# Nanobody mutations against an integration host factor-like domain

Target, an integration host factor-like helix-two turn-helix domain-containing protein from Micrococcales: MSLPALTAEQRQDAARAAVEARLRRAEVKQAVSEGRMSIGEVLAVARTDEAVAKLRVTTLLECLPGIGPVRAGRLVDELGIAPSRRLRGLGVHQSERLARRCAEGVR

Starting nanobody (VHH): QVQLVESGGGLVQSGDSLRLSCTASGRTLIYFRAGWYRQAPGKRRELVADISLADKPNYADSVKGRFTISRDNTKDTVYLQMNSLKPEDTAVYYCNAIDVFNRKRYWGKGTQVTVSS

Predicted structure:
């Protein structure tokens, strides 16, 4: 199934939106890596920002200093979160547990 | 660019309550840390309360238990509920918001709160 029939204006608008979404996700990842946003704050923003909601949980965790793919994977396993889970797919309790666990320091 | 407008200040008696509101326009507050500062005559501006993007509040010791900060991102508004007001709470109260991406700080014009004995 394809999506034909977009006008040139519609294609330009969609491209702008896609760029804006990628820039938003990059800004959030950078803010986490620099300590300007906590994991809990990102999870709160993801409830209303669709671009942020698309981030994978592991991608976000890997923005934390000292956290590589192995430690991020171990953390989501500890919390019962699938490795491919996106922020939008977290339940309220999973989100709270993740935020609390990250605030306590990840080993 | 964001503009912050405070309201709710006034003259009250010791023991009374007031609720301050700070409404943002121009941009949504979803990516801002927001808070309230105050400045009494002859004193430096001091933090009263702030609230994180995840709605985690933080209070100055002098107001803990008496003041409550909250936010409603659907209205782009931050509130400060001030109970058990004392004469030493008399000050101009300023709304403050910090954009987490570029670290730019925005201030409102302030609203006067005067507490008489």
């Amino acid at each position: 199934m394809s999506l034909p029939a977009l006008t040139a204006e519609q294609r330009q608008d969609a491209a702008r939106a896609a760029v804006e979404a990628r820039l938003r996700r990059a800004e959030v990842k950078q803010a986490v890596s620099e300590g300007r946003m906590s994991i809990g704050e990102v999870l709160a923003v993801a409830r209303t920002d669709e671009a942020v909601a698309k981030l994978r949980v592991t991608t976000l965790l890997e923005c934390l200093p000292g956290i590589g793919p192995v430690r991020a994977g171990r953390l989501v396993d500890e919390l019962g979160i699938a490795p491919s889970r996106r922020l939008r797919g977290l339940g309220v309790h999973q989100s709270e547990r993740l935020a609390r666990r990250c605030a306590e320091g990840v080993r | 660019q964001v503009q912050l407008v405070e309201s709710g200040g006034g003259l009250v008696q010791s023991g009374d309550s007031l609720r301050l509101s700070c409404t943002a326009s121009g941009r949504t507050l979803i990516y801002f840390r927001a808070g309230w500062y105050r400045q009494a005559p002859g004193k430096r501006r001091e933090l009263v309360a702030d609230i994180s993007l995840a709605d985690k509040p933080n209070y100055a010791d002098s107001v803990k238990g008496r003041f409550t900060i909250s936010r409603d991102n659907t209205k782009d508004t931050v509130y400060l509920q001030m109970n058990s007001l004392k004469p030493e709470d008399t000050a101009v109260y300023y709304c403050n918001a910090i954009d987490v991406f570029n670290r730019k700080r925005y201030w409102g014009k302030g609203t006067q709160v005067t507490v008489s004995s």

The target site comprised helical residues R24, E27, V28, A31, E34, G40, E41, A44, V45, T48 and V52, and loop residues R36, M37 and D49. The starting nanobody met it with I30, Y31 and R33 in CDR1, L53 and A54 in CDR2, and V100, F101 and R103 in CDR3. Numbering is sequential along each chain.

All structures and binding effects were computed, and none has been tested experimentally. Each design was made by mutating the parent, the best nanobody up to that point, and was compared with it.

## 1. I98V

The CDR3 mutation I98V scored above the starting nanobody and became the parent. It shortened a branched hydrophobic side chain by one carbon. Neither residue held a steady contact with the target, so the contacts do not explain the gain.

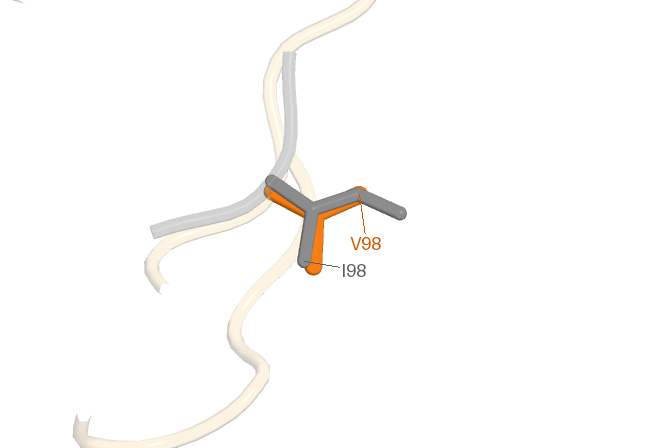
I98V, with the old side chain in gray and the new in orange; target residues, blue in these close-ups, are too distant to appear. In every panel, a dashed line is a polar contact in that particular model; the text goes by what most predictions agree on, which may be fewer bonds.

## 2. F101Y

F101Y, also in CDR3, was predicted to bind far worse. The parent's phenylalanine lay against target R24, E27, V28 and A31, while its backbone hydrogen-bonded to R36. With tyrosine, no reliable binding pose emerged. The added hydroxyl may have been too bulky or too polar for that stretch of helix.

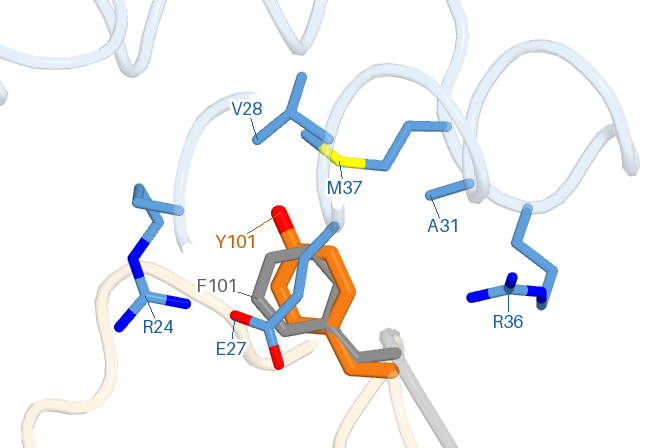
F101Y overlaid on the parent's pose, near target R24, E27, V28 and A31.

## 3. S52T and V100E

With S52T in CDR2 and V100E in CDR3, the modelled interface deteriorated sharply, and the nanobody could not be placed with confidence. S52 had only grazed target E41, whereas V100 had rested on M37 and made a backbone hydrogen bond to R36. A carboxylate is plausibly a poor neighbor for methionine, but the two mutations were not separated.

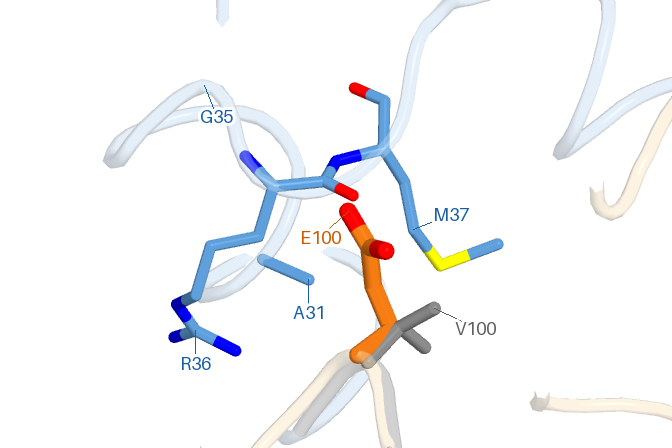
V100E overlaid on the parent's pose, beside target A31, G35, R36 and M37.

## 4. L53N

L53N in CDR2 was expected to reduce affinity greatly. Leucine had packed against target M37, E41 and V45, with a backbone hydrogen bond to E41. The asparagine design had no convincing pose. Although similar in size, an amide probably could not replace leucine's nonpolar contact with the methionine and valine.

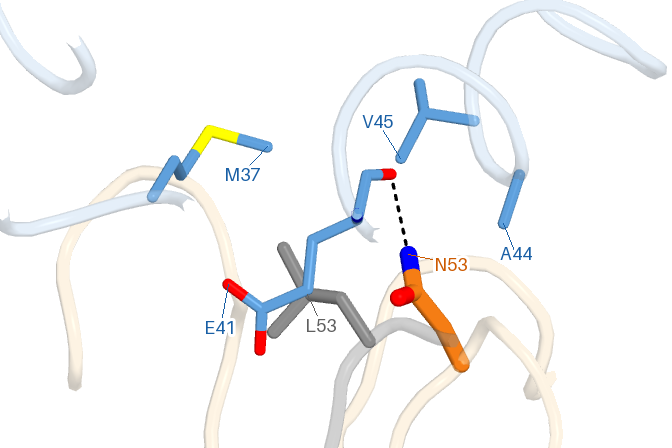
L53N with target M37, E41, A44 and V45.

## 5. V100Y

V100Y scored far below the parent and gave no dependable complex. Valine's compact side chain had sat on target M37. A large phenolic ring may have been hard to fit there while keeping the nanobody's backbone within hydrogen-bonding reach of target R36.

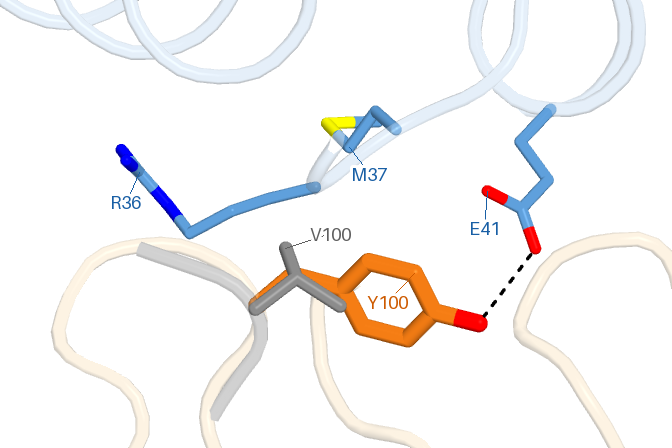
V100Y with target R36, M37 and E41.

## 6. F101L

The modelled interface improved with F101L, which was carried forward alongside I98V. Leucine kept the packing against target R24, E27 and V28 and the backbone hydrogen bond to R36, but gave up the contact with A31. An aromatic ring was evidently dispensable. As no new contact appeared, a better fit of the smaller nonpolar group is only an inference.

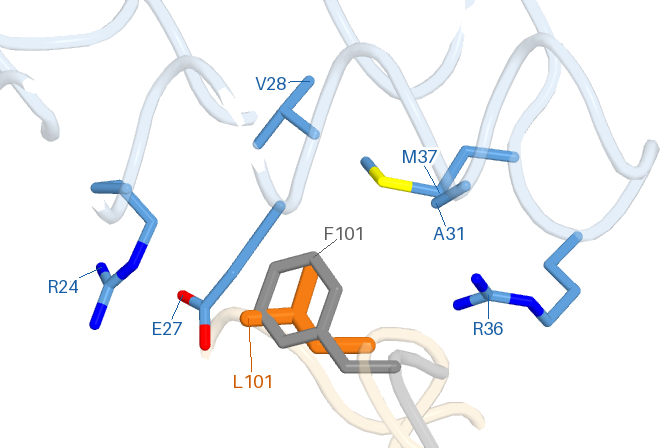
F101L with target R24, E27, V28, A31 and R36.

## 7. I30V and Y31R

The CDR1 pair I30V and Y31R was predicted to be severely damaging, and left the pose uncertain. I30 had lightly brushed target V45 and T48. Y31 had done much more, covering R24, V28, M37 and V45 and hydrogen-bonding to D49. Replacing that ring with a positive charge near target R24 is a plausible cause, though I30V may have contributed.

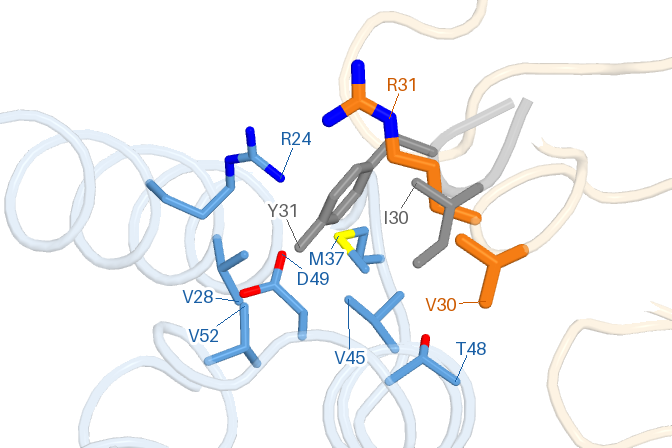
I30V and Y31R with target R24, V28, M37, V45, T48 and D49.

## 8. L53N and A54T

Combining L53N with A54T in CDR2 gave a design that scored far below the parent. Both original residues had leaned on target E41, and L53 had also touched V45. Again no trustworthy pose was found. L53N had been damaging alone in an earlier parent, so this showed only that threonine did not rescue it.

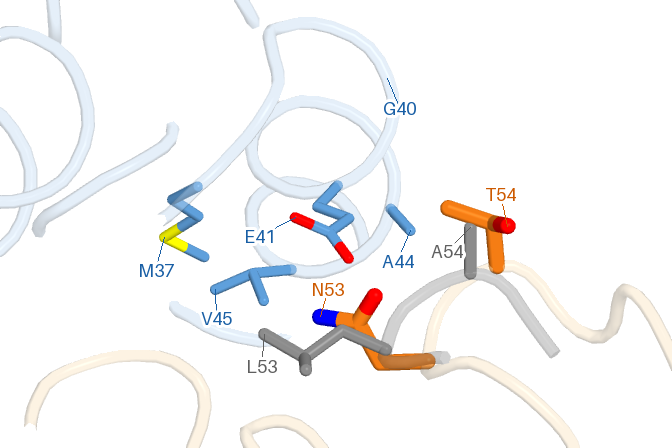
L53N and A54T with target G40, E41, A44 and V45.

## 9. Y31E

Y31E was predicted to bind much worse, with no well-defined complex. Glutamate might in principle have paired with target R24. However, it removed the ring that covered V28, M37 and V45, and put a negative charge where tyrosine had hydrogen-bonded to the acidic D49. Both changes were probably unfavorable.

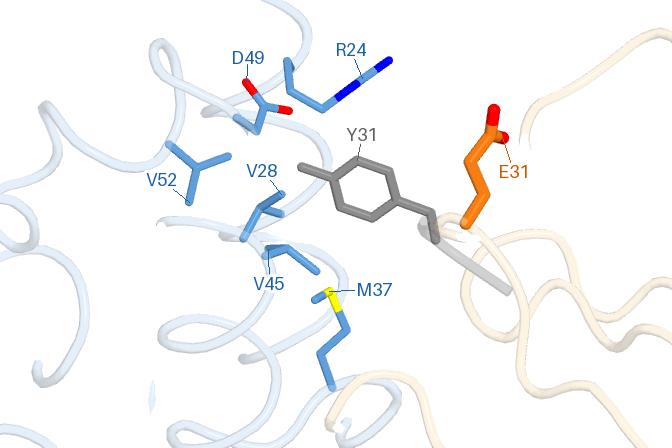
Y31E overlaid on the parent's pose, among target R24, V28, M37, V45 and D49.

## 10. Y31N

A large loss of affinity was expected for Y31N, and its pose was unresolved. Asparagine is neutral and can donate hydrogen bonds, so unwanted charge could not account for every loss at this position. It was probably too short and polar to span the target's hydrophobic patch and reach D49.

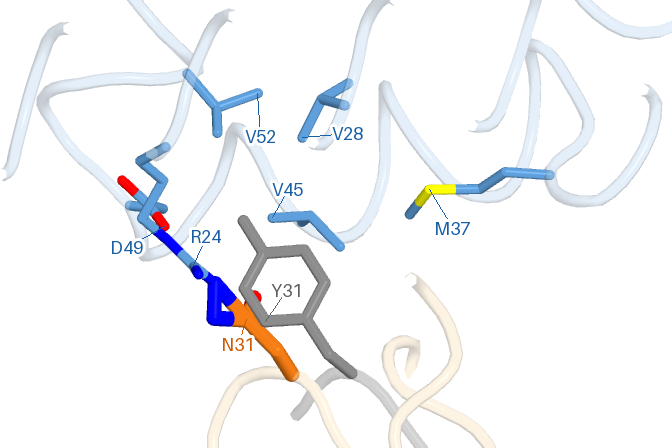
Y31N with target R24, V28, M37, V45 and D49.

## 11. S52N and K56E

Together, the CDR2 mutations S52N and K56E were predicted to be advantageous, and this design became the parent. N52 packed against target E41, which serine had scarcely reached. The nanobody's R33 also recovered a hydrogen bond to the backbone of target R36, present at the start but missing in the parent. Neither lysine nor glutamate at position 56 made steady target contact. Closer packing around E41 could explain the gain, but neither mutation was tested alone.

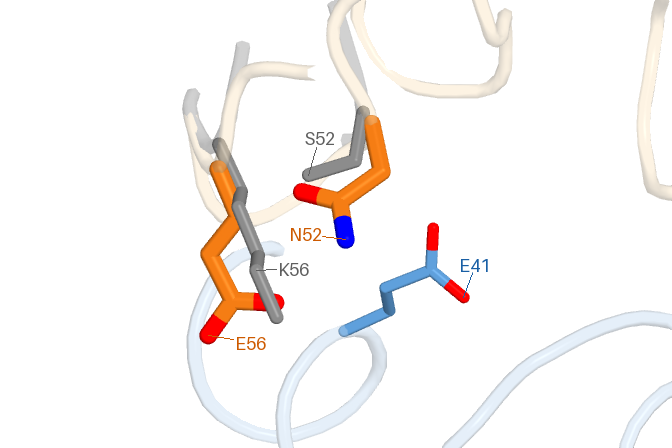
S52N and K56E with target E41.

## 12. I30W and L101M

The design with I30W in CDR1 and L101M in CDR3 scored below the parent. Tryptophan lay against target T48 and D49, in place of isoleucine's contact with V45. Methionine retained E27, V28 and the backbone hydrogen bond to R36, but no longer touched R24. The salt bridge from the nanobody's R103 to target E34 also disappeared. These losses may have outweighed the new contacts, with the blame not assignable to either mutation.

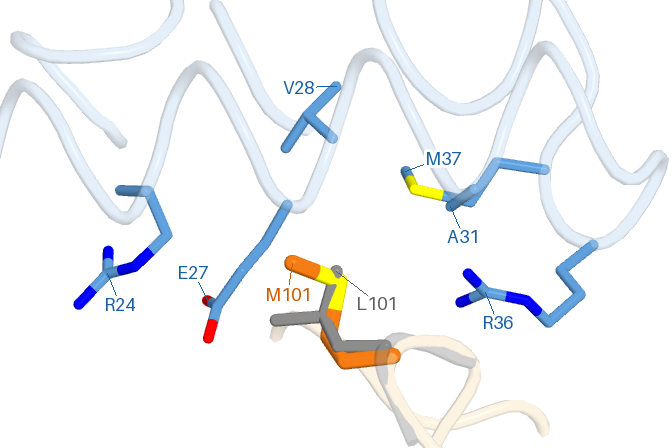
L101M with target R24, E27, V28 and R36.

## 13. L53R

L53R was predicted to be highly damaging. Leucine had packed on target E41 and V45, and although arginine could in principle form a salt bridge with E41, no credible pose resulted. As with asparagine, the loss of a compact nonpolar group is a likely reason. The nanobody's R33 also already supplied E41 with a positive partner.

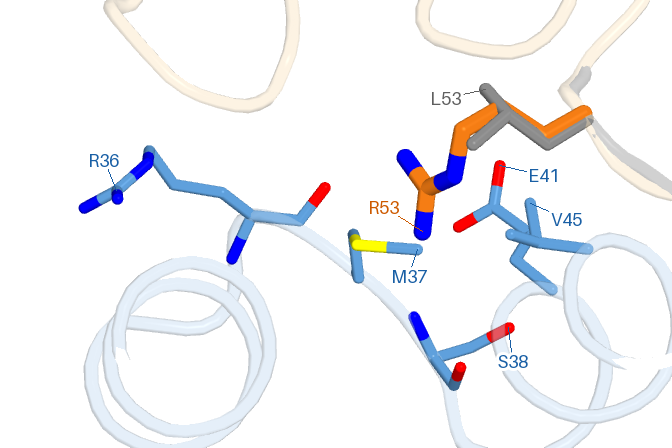
L53R overlaid on the parent's pose, near target R36, M37, E41 and V45.

## 14. I30V and N52Y

The modelled interface deteriorated greatly with I30V and N52Y, leaving the nanobody without a secure placement. In the parent, I30 had touched target V45 and N52 had touched E41. Valine may have fallen short of its partner, or tyrosine may have crowded CDR2; this design could not distinguish the two.

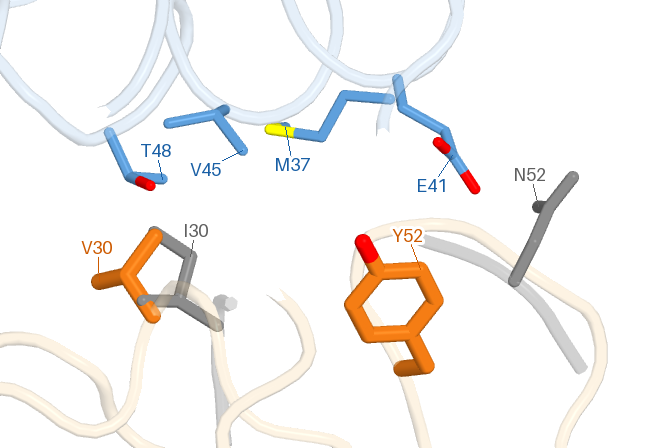
I30V and N52Y with target M37, E41, V45 and T48.

## 15. Y31W and L53H

Y31W with L53H scored far below the parent, and no reliable complex was obtained. Tryptophan kept an aromatic ring but lacked the hydroxyl suited to bonding with target D49. Histidine put a polar ring where leucine had met E41 and V45. Both original residues had shared V45, so either mutation could have disturbed that packing.

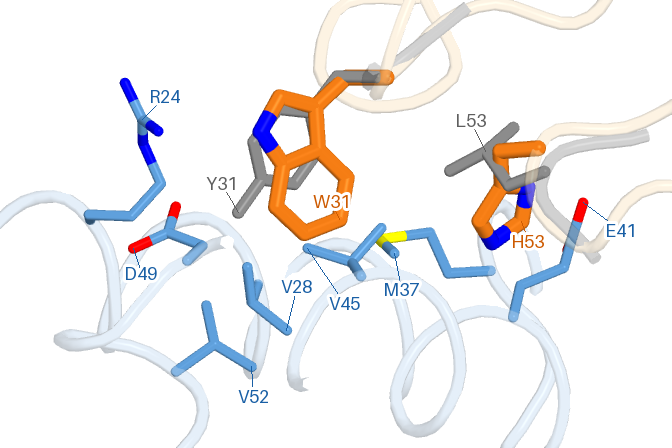
Y31W and L53H overlaid on the parent's pose, with target R24, V28, M37, E41, V45 and D49.

## 16. Y31N

Y31N, now made in the parent carrying N52 and E56, was again predicted to bind far worse. This time the contacts could be examined. Asparagine only skimmed target V45, losing the packing on R24, V28 and M37 and the hydrogen bond to D49. The nanobody's I30 also left V45, and R33 lost its bond to the R36 backbone. This suggested that tyrosine helped seat the rest of CDR1.

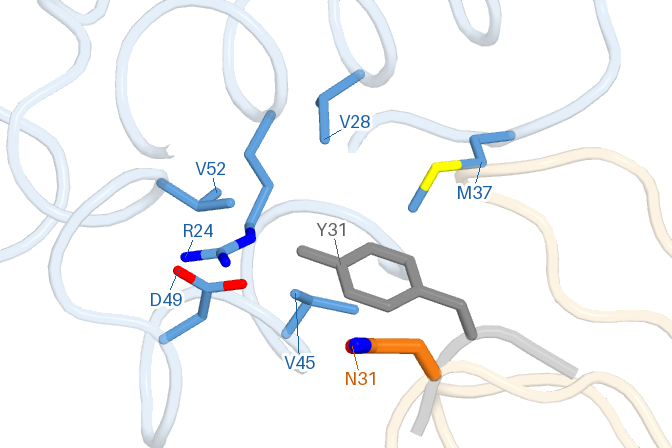
Y31N with target R24, V28, M37, V45 and D49.

## 17. R33K and V100G

R33K in CDR1 with V100G in CDR3 was expected to reduce affinity substantially. Arginine had formed a salt bridge with target E41 and a hydrogen bond to the R36 backbone; lysine, despite its matching charge, held no steady contact. Glycine merely grazed A31, R36 and M37, without valine's backbone hydrogen bond.

Elsewhere, the nanobody's Y31 gained a hydrogen bond to target R24 and L53 gained contact with M37, but I30 and L53 both left V45, and the R103 salt bridge to E34 broke. The interface appeared to have shifted, through either mutation or both.

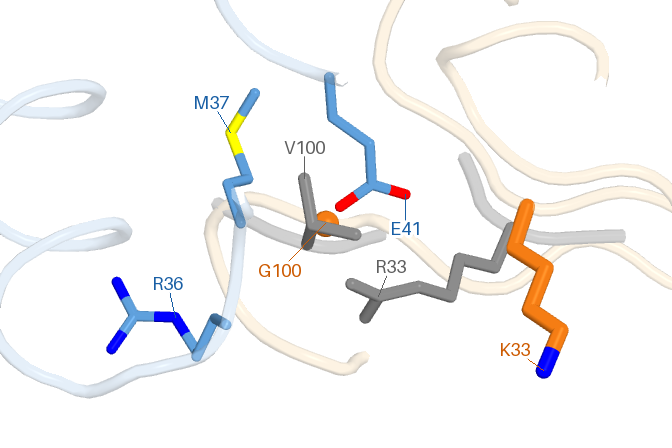
R33K and V100G with target R36, M37 and E41.

## The final design

The best design was design 11, carrying S52N, K56E, I98V and F101L. It was predicted to bind far better than the starting nanobody, with a confidently modelled interface.

Final sequence: QVQLVESGGGLVQSGDSLRLSCTASGRTLIYFRAGWYRQAPGKRRELVADINLADEPNYADSVKGRFTISRDNTKDTVYLQMNSLKPEDTAVYYCNAVDVLNRKRYWGKGTQVTVSS

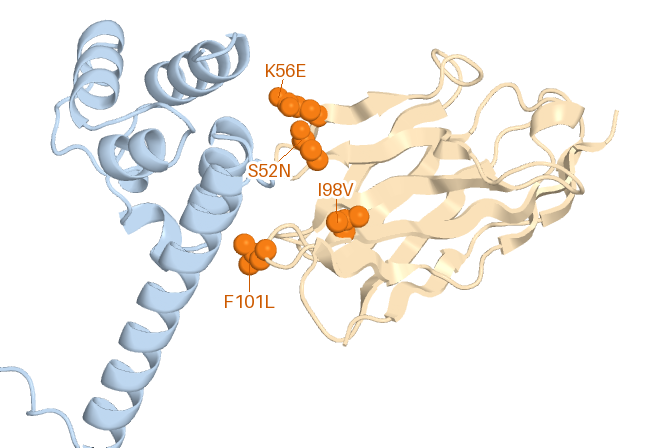
The final complex, with the target in pale blue, the nanobody in pale orange and the mutated side chains as orange spheres.

## What the target wants from a binder

The predictions favor covering the target's V28, M37 and V45 with nonpolar groups while satisfying the surrounding charges. Tyrosine at binder position 31 did both, spanning that patch and hydrogen-bonding to D49. Leucine at 53 and isoleucine at 30 added packing on V45.

In CDR3, the models favor moderate hydrophobic side chains: valine at 100 against target M37, and leucine at 101 against R24, E27 and V28. Both also bonded to target R36 through their backbones. Binder R33 and R103 paired with target E41 and E34, although R103 lay close to the like-charged R36 and neither arginine was tested alone. Binder N52 and A54 completed the packing around E41. N52 was favored only jointly with E56, and V98 helped without steady target contact.

The clearest things to avoid, by these predictions, are glutamate or asparagine at 31, asparagine or arginine at 53, and tyrosine at 100 or 101. Substitutions tried only in unfavorable pairs remain individually uncertain.